Scientist: The target is the biotin carboxyl carrier protein of acetyl-CoA carboxylase, from unclassified Candidatus Melainabacteria: MKIPWEEIEELTKYLKDKGLTEITIETKEEKITVKKDLHGEVTSTVIPQGVKSEKIPKKEKTTEPESKFHEITSPMVGTFYMAPSPGSDPFVQVGSKVKPGDVLCIIEAMKIMNELPSEVSGTVVEILAKDNQTIEFGQAIMRIQPV

The starting binder is a nanobody, numbered sequentially rather than by an antibody scheme: QVQLVESGGGLVQAGDSLRLSCAASGRTDSIEAVAWFRQAPGKEREFVAAIMGSLGTPYYADSVRGRFTISKDNAKNTVNLRMNSLKSEDTAIYYCAAKLRSYVKRGSPPGRGVYWGQGTQVTVSS

Where does it sit?

Colleague: Its CDR3 runs along the target strand around Phe69 and Glu71, while CDR1, CDR2 and framework residues cover target Thr73, Pro75, Met76 and Phe137. All structures and outcomes here are computed rather than measured. Each mutant is compared with the parent sequence, the best design so far.

Scientist: Does pairing E32T in CDR1 with Y103R in CDR3 compromise binding?

Colleague: Yes, the prediction is worse. Binder Glu32 hydrogen-bonds to target His70 and Thr73, while the shorter threonine finds no steady partner. Binder Tyr103 rests against target Lys68, Phe69 and His70, which arginine only grazes. Either loss could be responsible.

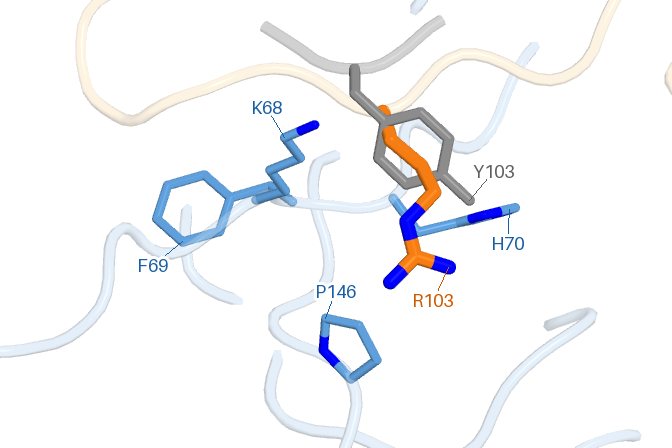
Y103R beside target Lys68, Phe69, His70 and Pro146, with the old side chain gray, the new one orange and target residues blue. Only one of the repeated predictions is pictured each time, with dashes for its possible hydrogen bonds; a bond that most other predictions lack is treated as absent in the text.

Scientist: Does S54A in CDR2 loosen the hold?

Colleague: No, the predicted hold is about the same. Alanine loses serine's side-chain hydrogen bond to target Glu119 but keeps the backbone one, so the hydroxyl seems dispensable.

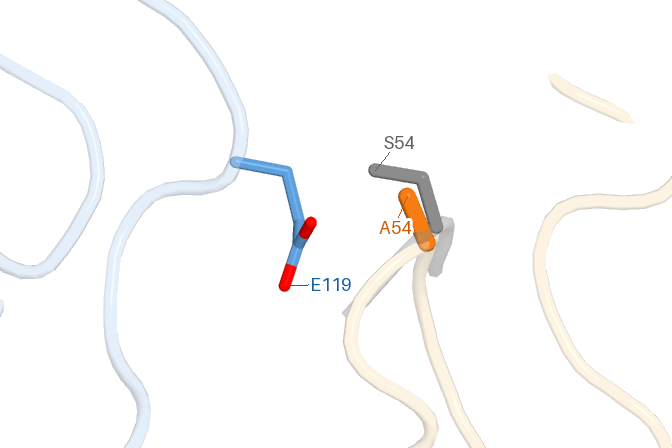
S54A beside target Glu119.

Scientist: Is the mutant with S102T and G111S, both in CDR3, stronger or weaker?

Colleague: Stronger, as modelled, and it becomes the parent sequence. Both positions keep their backbone hydrogen bonds to target Glu71, but the side-chain bond to that carboxylate moves from binder position 102 to Ser111. Binder Phe37 also gains packing on target Val77, and binder Pro110 on target Leu128. Neither mutation can be credited alone.

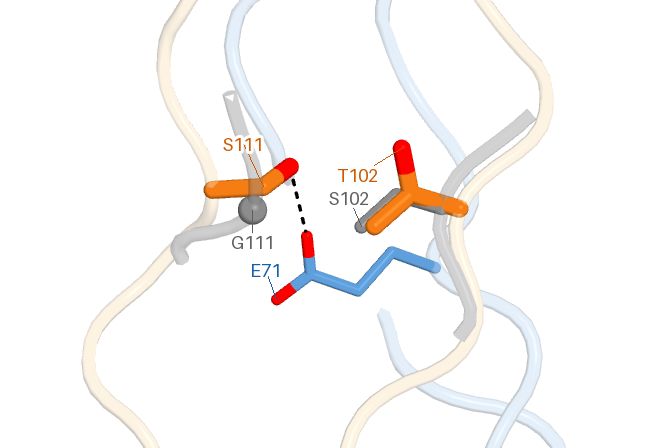
S102T and G111S around target Glu71.

Scientist: Does Y103Q compromise binding?

Colleague: Yes, it is predicted to. Glutamine still meets target Lys68 and Phe69 but loses His70, as does binder Glu32. A broad aromatic ring probably covers this patch better.

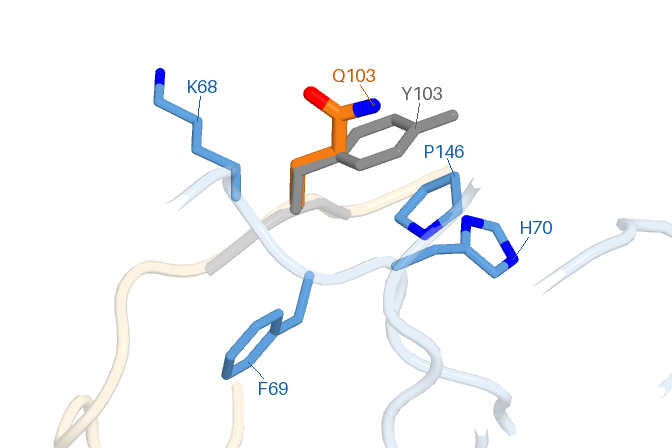
Y103Q beside target Lys68, Phe69, His70 and Pro146.

Scientist: Does V34Y in CDR1 reduce the hold?

Colleague: Yes, the computed hold is reduced. Both side chains only brush target Phe137, but binder Glu32, Met52 and Ala97 lose contacts. This position usually faces the nanobody core, so the extra bulk may displace its neighbours.

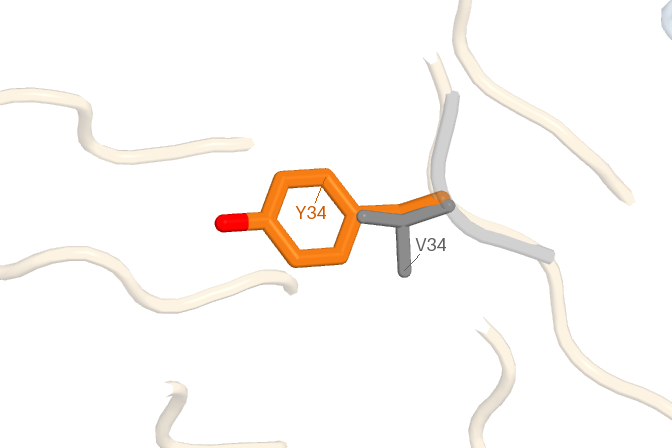
V34Y, with the old binder laid onto the new pose and no target residue close enough to draw.

Scientist: Is Y59V in CDR2 together with Y103D stronger or weaker?

Colleague: Far weaker in the prediction, with no reliable binding arrangement. Binder Tyr59 lies on target Pro75, Met76 and Asn114, and binder Tyr103 on the patch around target Phe69. Removing both rings plausibly strips support from separate parts of the interface.

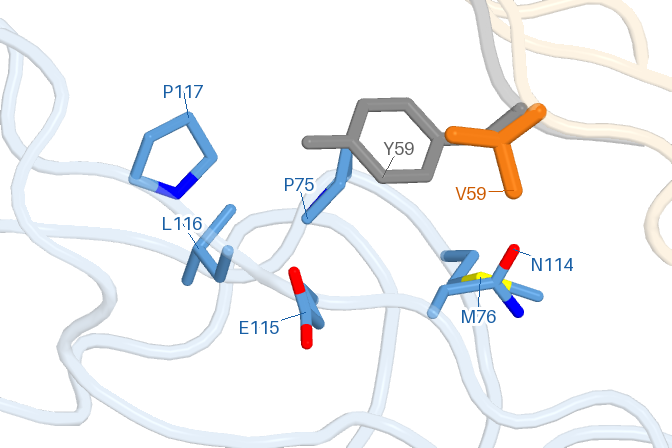
Y59V near target Pro75, Met76 and Asn114.

Scientist: Does S108D in CDR3 compromise binding?

Colleague: No, it is expected to match the parent sequence, which stays. Both residues bond to target Arg143 through their backbone, and the added negative charge yields no salt bridge.

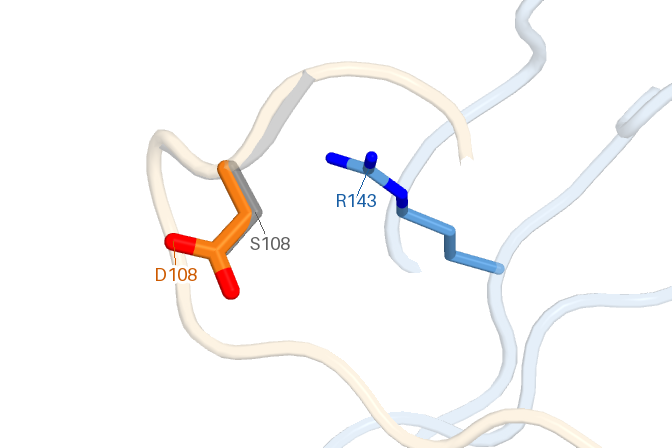
S108D beside target Arg143.

Scientist: Does L55F in CDR2 combined with S111H loosen the hold?

Colleague: Yes, the modelled hold is looser. Binder Leu55 packs against target Glu119, whereas phenylalanine meets target Pro100. Histidine keeps the backbone bond to target Glu71 but loses serine's side-chain bond. Either change could matter.

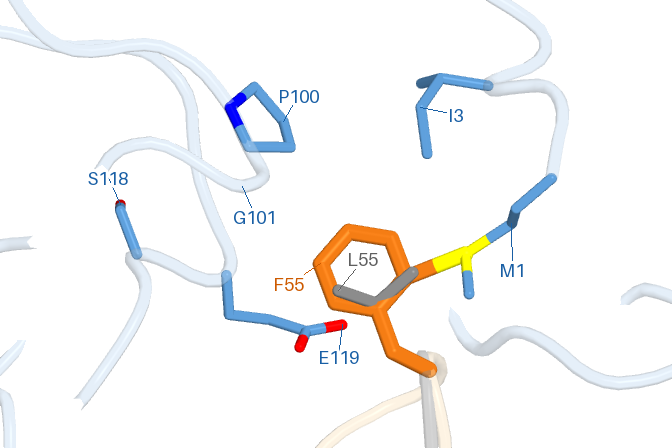
L55F near target Pro100 and Glu119, with the old binder laid onto the new pose.

Scientist: Is A97I, at the base of CDR3, stronger or weaker?

Colleague: Weaker, by prediction. Both residues touch target Phe137, and binder Met52 loses contact with target Leu116. The branched side chain may crowd a space that alanine already fills.

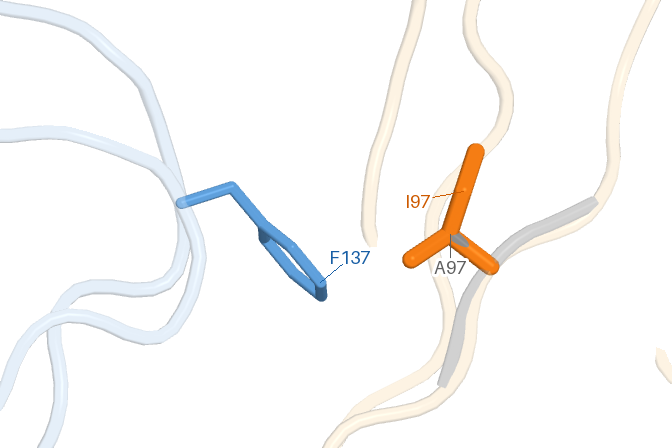
A97I beside target Phe137, with the old binder laid onto the new pose.

Scientist: Do A35V in CDR1 and S111R together compromise binding?

Colleague: Yes, severely in the prediction, which cannot place the binder with confidence. Binder Ala35 sits against target Phe137, and binder Ser111 bonds to target Glu71. Either spot may lack room for a larger residue, even though arginine's charge complements glutamate.

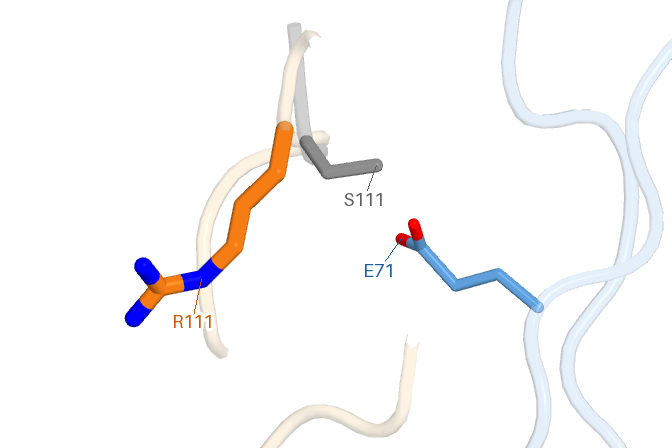
S111R near target Glu71.

Scientist: Does A33H in CDR1 reduce the hold?

Colleague: No, the predicted hold becomes firmer, and this is the new parent sequence. Alanine touches only target Phe137. Histidine keeps that contact, packs on target Thr73 and Pro75, and hydrogen-bonds to Thr73's backbone and side chain. A polar ring seems to suit this partly polar surface. Binder Met52 also moves from target Pro75 to Pro117 and Glu119.

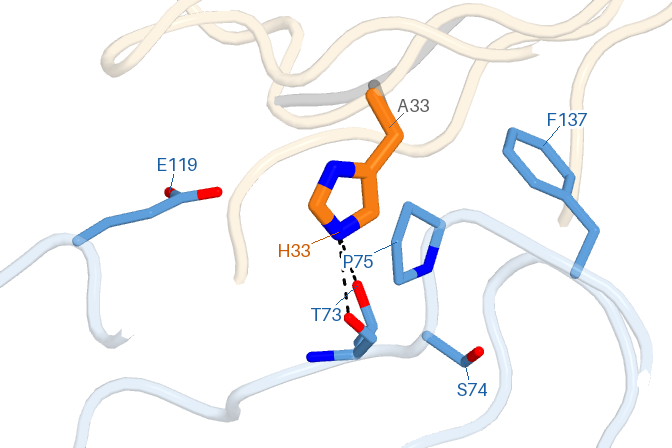
A33H among target Thr73, Pro75 and Phe137.

Scientist: Is K105P in CDR3 stronger or weaker?

Colleague: Neither, the prediction is about on par, so it isn't kept. Lysine and proline both just skim target Ser67 and Lys68, suggesting that little depends on this side chain.

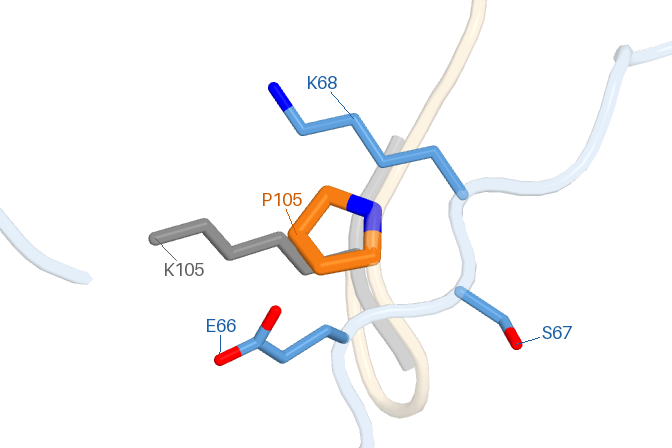
K105P near target Glu66, Ser67 and Lys68.

Scientist: Does E32H compromise binding?

Colleague: Yes, the predicted loss is large. Binder Glu32 bonds to target His70 and Thr73 but lies near the like-charged target Glu119. Histidine removes that repulsion and bonds to Thr73 and Glu119 instead, so these contacts don't explain the drop.

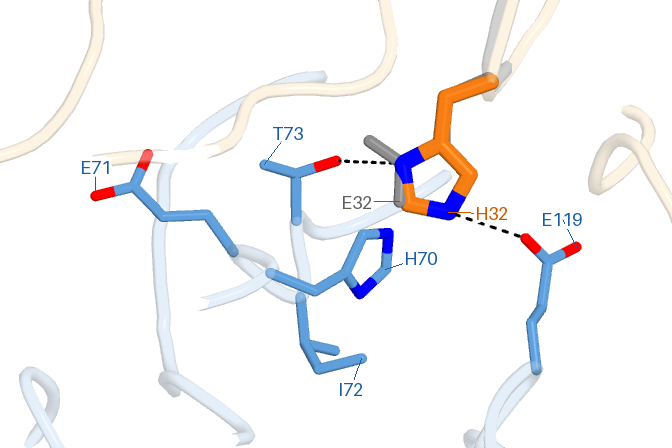
E32H among target His70, Thr73 and Glu119.

Scientist: Does E32Q loosen the hold?

Colleague: No, the computed hold is firmer, and the mutation joins the parent sequence. Glutamine gives up target His70 but bonds to target Thr73, Glu119 and the backbone of Glu71, and packs against Thr73 and Glu119. Given histidine's result, removing the charge isn't enough. The amide's reach and flexibility probably matter too.

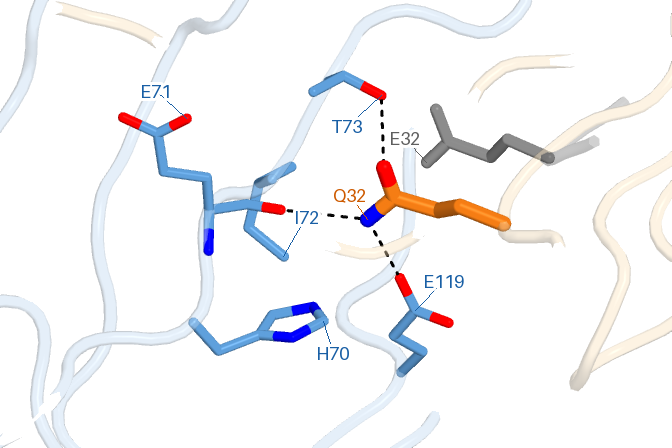
E32Q among target Glu71, Thr73 and Glu119.

Scientist: Is L55I stronger or weaker?

Colleague: Neither, it is modelled as roughly equal and isn't kept. Isoleucine preserves leucine's contact with target Pro117 and adds Glu119 as the binder shifts. Either aliphatic shape appears to fit.

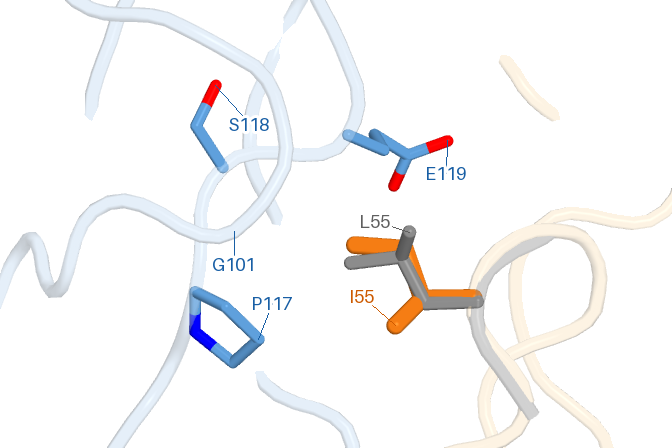
L55I beside target Pro117 and Glu119.

Scientist: Do Q32R and Y59L together compromise binding?

Colleague: Yes, greatly, in the prediction. Arginine forms a salt bridge with target Glu119 but loses glutamine's bonds to target Glu71 and Thr73. Leucine keeps target Pro75 and Met76 but loses tyrosine's packing on Asn114 and its bond to the Glu115 backbone. The binder also shifts, and the mutations' effects can't be separated.

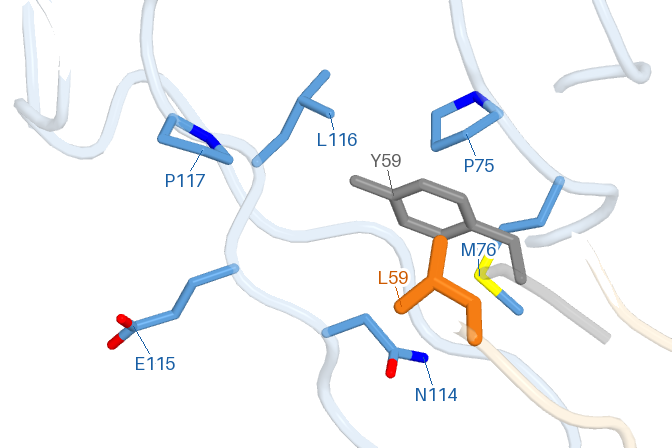
Y59L near target Pro75, Met76, Asn114 and Glu115.

Scientist: Does H33F with T102S reduce the hold?

Colleague: Yes, the expected hold is reduced. Phenylalanine packs on target Ser74, Pro75 and Phe137 but cannot make histidine's hydrogen bonds to target Thr73. Serine retains threonine's backbone pairing with target Glu71. That points toward position 33, without isolating it.

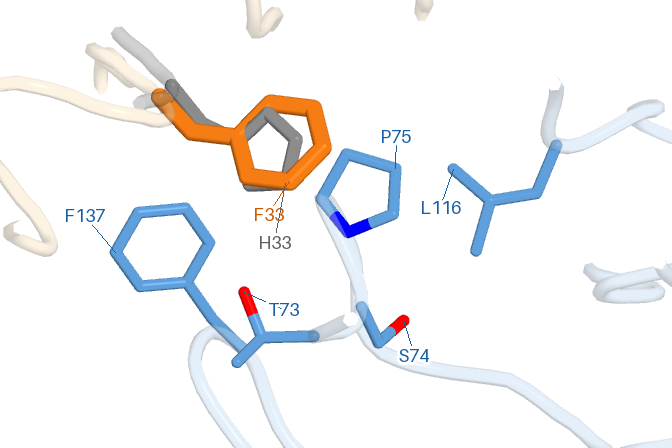
H33F among target Thr73, Ser74, Pro75 and Phe137.

Scientist: Which design comes out best?

Colleague: The one carrying E32Q, A33H, S102T and G111S, predicted with a confident interface to bind far better than the start: QVQLVESGGGLVQAGDSLRLSCAASGRTDSIQHVAWFRQAPGKEREFVAAIMGSLGTPYYADSVRGRFTISKDNAKNTVNLRMNSLKSEDTAIYYCAAKLRTYVKRGSPPSRGVYWGQGTQVTVSS

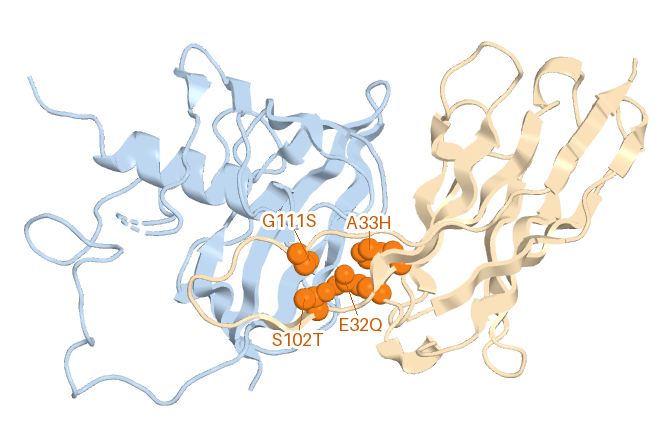
The final complex, with the target pale blue, the binder pale orange and the changed side chains as orange spheres.

Scientist: So what does this target want from a binder?

Colleague: The predictions favor hydrogen bonding around target Glu71, Thr73 and Glu119, supplied by a neutral amide at binder position 32 and a polar ring at 33. In CDR3, they favor Thr102 and Ser111 as a pair, with the backbone at 102 and 104 bonding to the target strand.

They also favor keeping binder Tyr103 over the target's Phe69 patch and binder Tyr59 over target Pro75 and Met76, though Tyr59 is only replaced alongside other mutations. Around target Phe137, binder Phe37 and the small Ala35 and Ala97 provide packing.

Binder positions 54, 55, 105 and 108 tolerate some change without predicted gain. Avoid histidine at 32 and extra bulk at 34 or 97, and be wary of it at 35 and 111. An opposite charge near a target residue is no assurance of better predicted binding.